# Fitting a minibinder to isopentenyl-diphosphate delta-isomerase

The surface in question is a patch of isopentenyl-diphosphate delta-isomerase, from the Terrabacteria group, where strands lie beside a helix and a loop. It mixes greasy side chains with charged ones and with backbone groups able to form hydrogen bonds.

Target sequence: MNQLILVDLLDREIGGAGKIEAHREGLLHRAFSVFICHDGQMLLQKRAYHKYHSGGLWTNACCSHPRQGEKLAAAVRERLRHELNIAPDTCRVTEIFDFVYFQKYGDHLFEYEYDHVFLADYGGALQANPDEIAAIRWVALEDLQADLLTRPQDYSAWFLIAAPKVLQFLMRAERPQAILG

Starting binder, 93 residues: MSLRERARRYLERVLRAYYEEAYALAPPELREEVRRKYEERKRRLKRALSSADKAGMKEILAVAYYAAVPVINIEEIAEFKRELKELVEELER

Predicted complex (target, then binder):
Amino acid sequence: MNQLILVDLLDREIGGAGKIEAHREGLLHRAFSVFICHDGQMLLQKRAYHKYHSGGLWTNACCSHPRQGEKLAAAVRERLRHELNIAPDTCRVTEIFDFVYFQKYGDHLFEYEYDHVFLADYGGALQANPDEIAAIRWVALEDLQADLLTRPQDYSAWFLIAAPKVLQFLMRAERPQAILG
Amino acid sequence: MSLRERARRYLERVLRAYYEEAYALAPPELREEVRRKYEERKRRLKRALSSADKAGMKEILAVAYYAAVPVINIEEIAEFKRELKELVEELER
């Protein structure tokens, strides 16, 4: 069954739902966001304009939600291949934190996600899938930090929540013993 | 200490962690407003927690934690998440 994994606030699986039902009813489901950084820059994608919501906004390298029976790590690797043509064994991802976000995008369109945030250091070949991505760019971390303050309207809602923490993680990694528990 | 009292202490610690970061980040002219809103929110949520059943307590604690995540630092996120999980598990017994 190609259903989303419904979860409670502790990320424990409690059932499944179809994509349309989950988003129409605002059901909390497992999801992930992948951030790719390399040489002091972060890879951003501009979402394709036809996407369910947030089309045309800048965001992290890719995101999606695993289906029932799919391991989170496998879903992450497959999404990187699908959206960016990154070979699964060439990009090592590490989960650095998770969070829950809720956003109403329309009268019958909600996102309620338990979002697992992954970070990868990857500077290899990639090719954006035009069905998913309108544009990509690499942005220096310092420039991104400033842009989030001055032009937040250019970014997806979850990116505004997650990116500052990813930036904090990256900057603390240059200091002693930043440990994610 | 009772489970409700542990929950109240957790709530206070999460709200304070949020407040300290929000206050530090706020422009000086807005800091008194940040303090006033923090005190009002703390009072309201503590009152709600004191009268809630176990399901309501779980929701209040989780919402407070996740509302703080955008603001508090990443080391604090890990600590508060672990404690939230422990409290929720005990509330569900």

On the target, the strands contribute I96, F97, D98, F99, V100 and Y114. The helix supplies I161, K165, Q168 and F169, and the loop adds L9, L10 and R12.

All structures and binding outcomes here are computed, and none has been measured. Each step makes its swaps in the incumbent, the best binder so far, and is judged against it.

## Step 1: A62V/V69K/V71A

A62V/V69K/V71A is predicted to be damaging, so the starting design stays. All three swaps sit in binder helix 3, which gains a positive charge and has its hydrophobic bulk redistributed. Neither the start nor the variant has a reliable placement on the target, so contacts cannot explain the result.

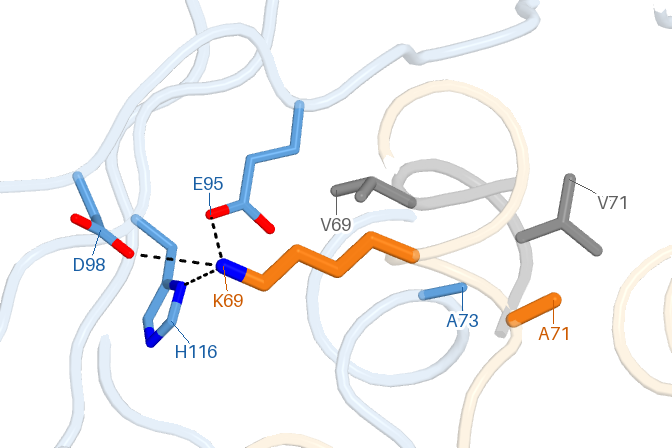
V69K and V71A near target A73, E95, D98 and H116 (blue), with old side chains gray, new ones orange and the old binder overlaid on the new pose. These views use one predicted model apiece and draw its polar contacts as dashes; only those that persist from model to model count as bonds in the text.

## Step 2: Y66G/P70N

Y66G/P70N gives a poorer predicted binder and is dropped. Helix 3 loses both an aromatic ring and a rigid proline. Glycine tends to loosen helices, which may contribute, though the binding geometry is too uncertain to say.

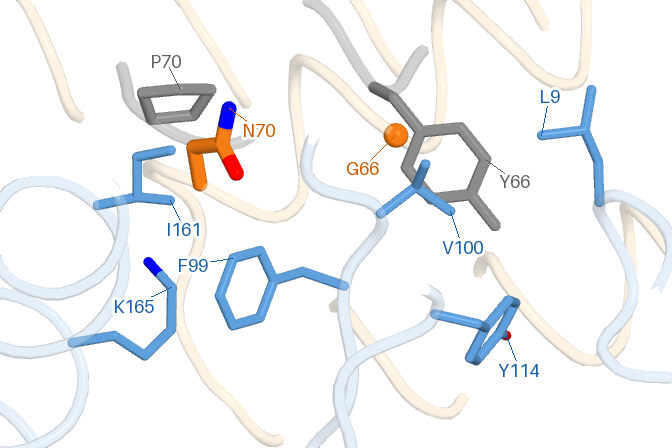
Y66G and P70N with target L9, F99, V100, Y114, I161 and K165.

## Step 3: A62S/I72T/K81N

With A62S/I72T/K81N, the design is predicted to bind more weakly. Small, neutral polar side chains enter helix 3, the following loop and helix 4. They cost hydrophobic surface and a charge, but no particular contact can be blamed.

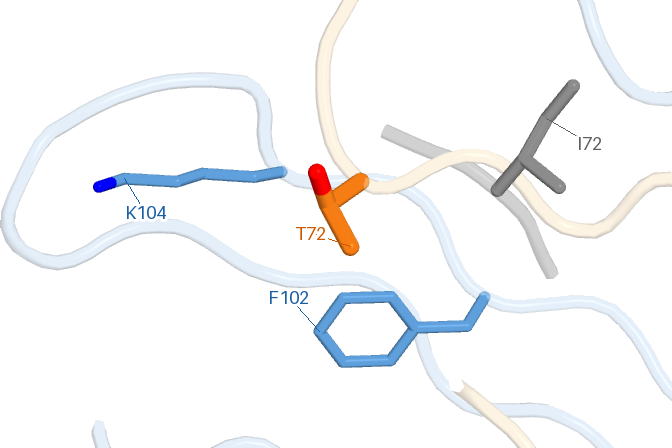
I72T near target F102 and K104, with the old binder overlaid on the new pose.

## Step 4: V71L/I74L/E92R

V71L/I74L/E92R is predicted to be damaging. Two conservative swaps flank the binder loop between helices 3 and 4, while a charge reverses at the far end of helix 4. The reversal is the biggest chemical change, but its effect cannot be separated from the others.

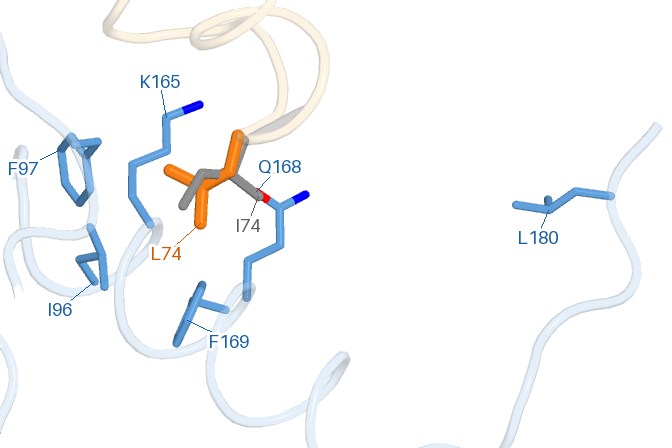
I74L with target I96, F97, K165, Q168 and F169.

## Step 5: V34L/I72G/I74P

V34L/I72G/I74P weakens predicted binding. Besides a slightly larger side chain in helix 2, it puts flexible glycine in the loop and restrictive proline at the start of helix 4. Those two could reshape the turn, although no dependable complex is available to show it.

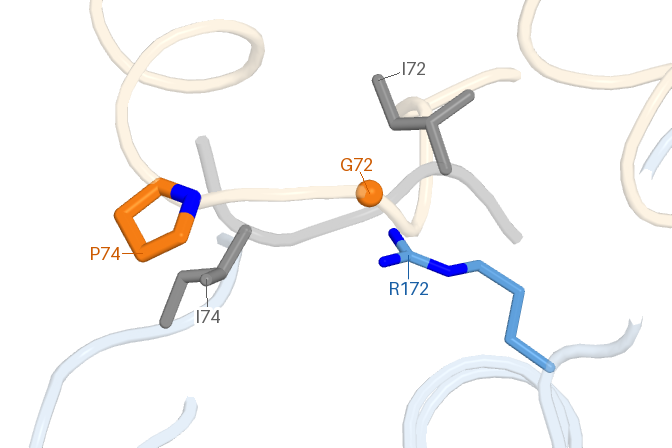
I72G and I74P near target R172, with the old binder superimposed on the new pose.

## Step 6: A78L/V88I/E92Y

A78L/V88I/E92Y makes a poorer predicted binder. Every swap adds bulk to helix 4 and makes it more hydrophobic, yet the binder still finds no clear seat. Extra greasy surface at these positions is apparently not enough.

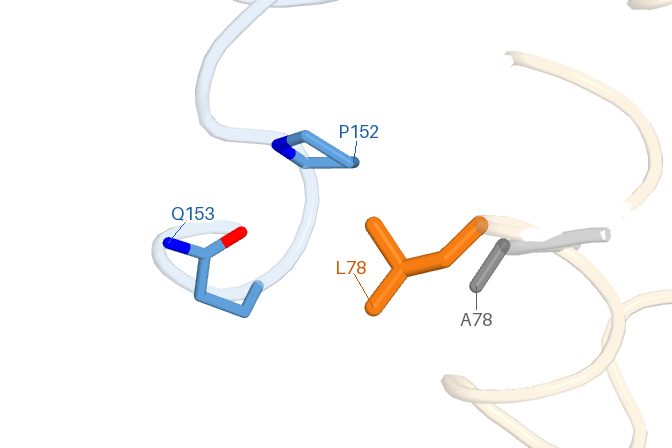
A78L near target P152 and Q153, with the old binder overlaid on the new pose.

## Step 7: V71K/K81R/K85L

The V71K/K81R/K85L variant is expected to bind more weakly, leaving the start as incumbent. In effect, a positive charge moves from helix 4 to the end of helix 3, while position 81 stays basic. No trustworthy contacts account for the loss.

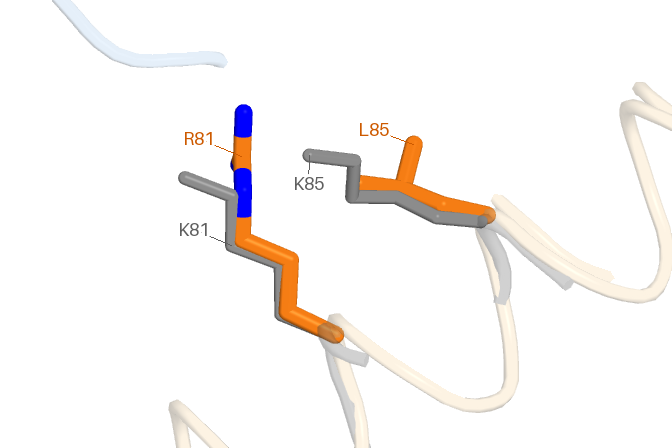
K81R and K85L, with the old binder overlaid on the new pose and no target residue near enough to draw.

## Step 8: Y66F/I72K

Y66F/I72K is predicted to be tolerated, coming out about level with the incumbent, which stays. Helix 3 keeps its ring but loses a hydroxyl, and the loop gains a charge. With the docking unresolved, this tolerance says little about what either position touches.

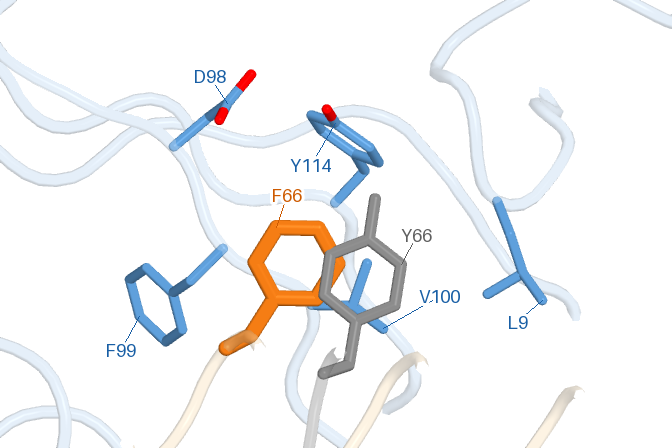
Y66F with target L9, D98, F99, V100 and Y114.

## Step 9: K37R/I74P

K37R/I74P is predicted to be damaging. The helix 2 swap preserves charge, whereas proline replaces a branched hydrophobic side chain in helix 4. Step 5 also contains I74P, which casts suspicion on it without isolating it.

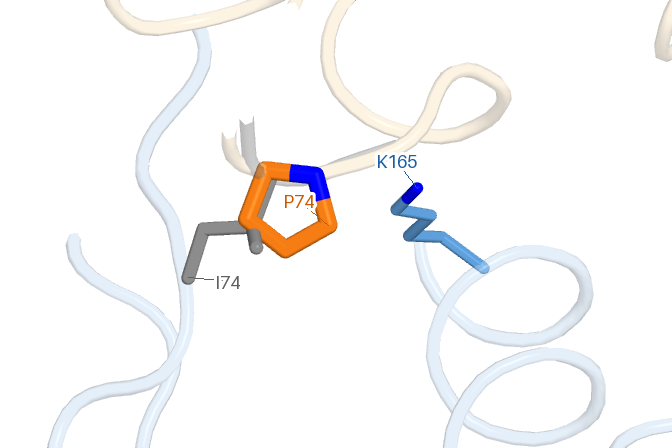
I74P near target K165, with the old binder superimposed on the new pose.

## Step 10: Y66F/K81Y/E92Q

Predicted binding falls with Y66F/K81Y/E92Q. Since Y66F belongs to the tolerated pair in step 8, removing two charges from helix 4 seems the likelier cause. That inference rests on the comparison alone, as the binder's position remains unsettled.

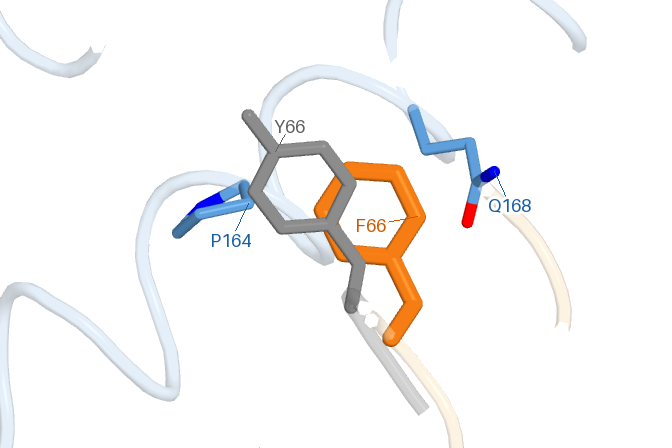
Y66F near target P164 and Q168, with the old binder overlaid on the new pose.

## Step 11: P70A/I74Y/E92A

P70A/I74Y/E92A yields a poorer predicted binder. Alanine replaces the proline in helix 3 and a glutamate in helix 4, and a large aromatic ring arrives at position 74. Alanine generally suits helices, but any such benefit does not carry this combination.

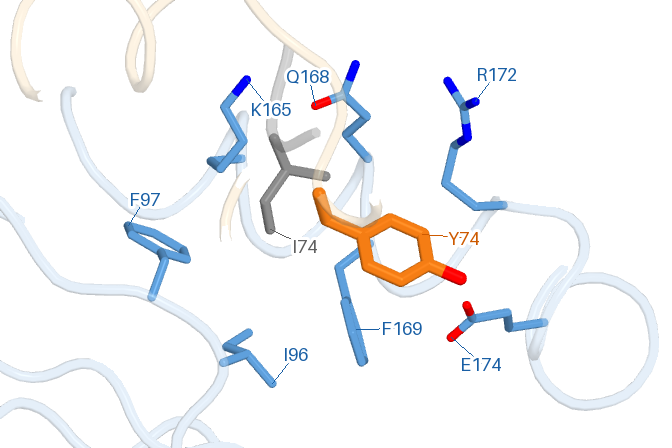
I74Y with target I96, F97, K165, Q168 and F169.

## Step 12: R44E/I72V/I74P

R44E/I72V/I74P is predicted to bind more weakly. It reverses a charge in helix 2, trims a loop side chain and again opens helix 4 with proline. I74P has now lost with different partners each time, suggesting that it is a liability.

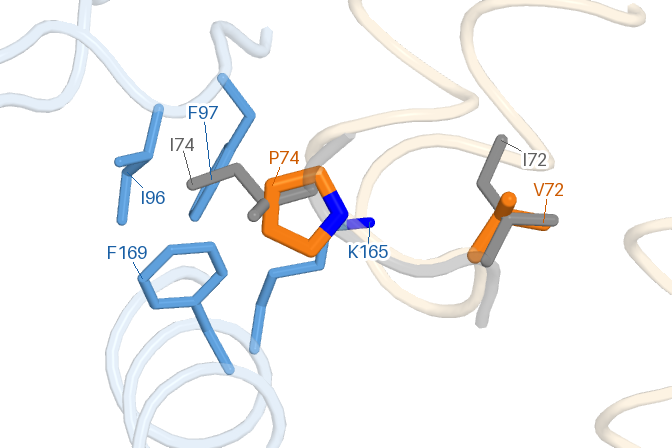
I72V and I74P near target I96, F97, K165 and F169, with the old binder overlaid on the new pose.

## Step 13: V69I/I72V/E75L

V69I/I72V/E75L is predicted to be damaging and is discarded. Helix 3 gains a carbon, the loop loses one, and helix 4 trades an acid for a hydrophobic side chain. Without a credible bound arrangement, the reason stays open.

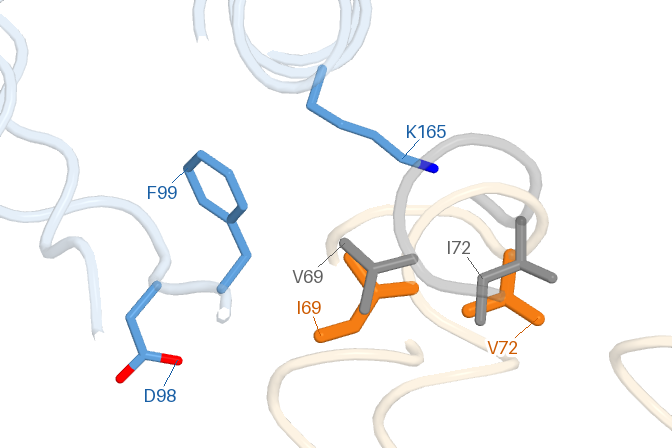
V69I and I72V with target D98, F99 and K165.

## Step 14: V71I/I77Q/K85R

V71I/I77Q/K85R is predicted to bind far more tightly and becomes the incumbent. Where the start has no reliable placement, this design has definable contacts.

In helix 4, binder Q77 hydrogen bonds to the backbone of target D98 and to target K165. Glutamine's amide can both donate and accept hydrogen bonds, while isoleucine's side chain can do neither. Further along, binder R85 hydrogen bonds to the backbone of target L10, perhaps helped by arginine's reach. Binder I71, in helix 3, makes no consistent contact with the target.

Plausibly, Q77 and R85 fix the binder's orientation by pinning helix 4 at separate points. The swaps arrive together, however, so none can take sole credit.

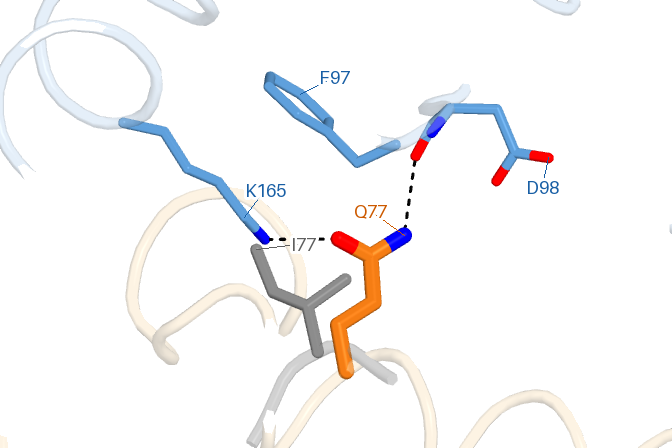
I77Q with target F97, D98 and K165.

## Step 15: Y66H/E76G

With Y66H/E76G added to the new incumbent, the modelled interface improves greatly, and both swaps are kept.

Beforehand, Y66 in binder helix 3 rests against target L9, V100 and Y114, and hydrogen bonds to the L9 backbone and to Y114. H66 keeps that packing and the backbone bond but loses the bond to Y114. In helix 4, binder position 76 has no lasting target contact as either glutamate or glycine.

These contacts do not explain the gain. The smaller ring may fit more comfortably, or G76 may help indirectly by removing a charge or letting helix 4 adjust.

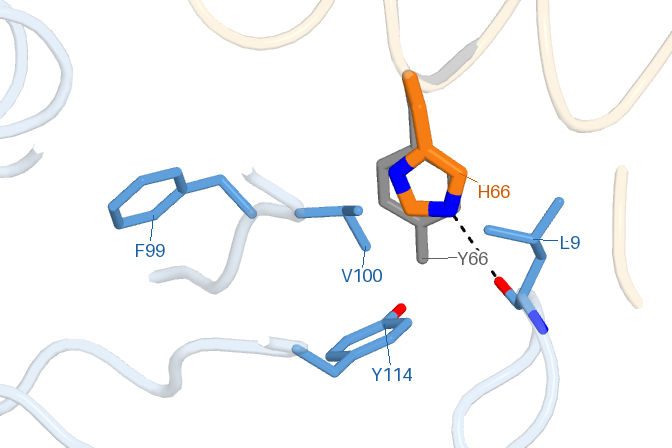
Y66H with target L9, F99, V100 and Y114.

## The resulting design

The best design carries Y66H/V71I/E76G/I77Q/K85R. It is a far better predicted binder than the start, with a confidently modelled interface.

Final sequence: MSLRERARRYLERVLRAYYEEAYALAPPELREEVRRKYEERKRRLKRALSSADKAGMKEILAVAYHAAVPIINIEGQAEFKRELRELVEELER

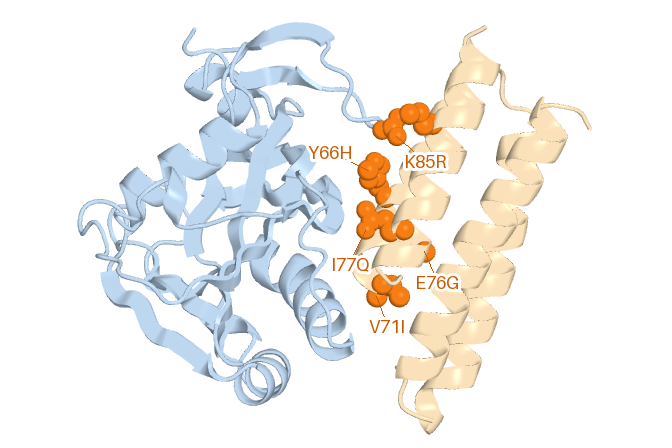
The whole final complex, with the target pale blue, the binder pale orange and side chains that differ from the start as orange spheres.

## What this target wants

The predictions favor a polar center surrounded by hydrophobic packing. At that center, binder position 77 suits an amide that links the backbone of target D98 with target K165. The backbones of binder V69 and I72 also hydrogen bond to that lysine.

In binder helix 3, the favored residue at 66 is a compact, hydrogen-bonding ring lying against target L9, V100 and Y114. Small nonpolar residues complete this face: binder A62 meets target L9, V69 meets target F99, and P70 meets target I161.

In helix 4, the branched I74 nestles against target I96, F97 and F169. Binder R85 and V88 lie against target L10, with the arginine contributing packing in the final model. Complementary charges form salt bridges, binder K81 with target D98 and binder E92 with target R12.

The predictions argue against replacing binder I74 with proline, leucine or tyrosine, neutralizing K81 or E92, and reversing E92's charge. Every variant altering A62, V69 or P70 also fares worse. These warnings come from combined swaps on a start with uncertain docking, so they are reasons for caution and fall short of rules for single positions.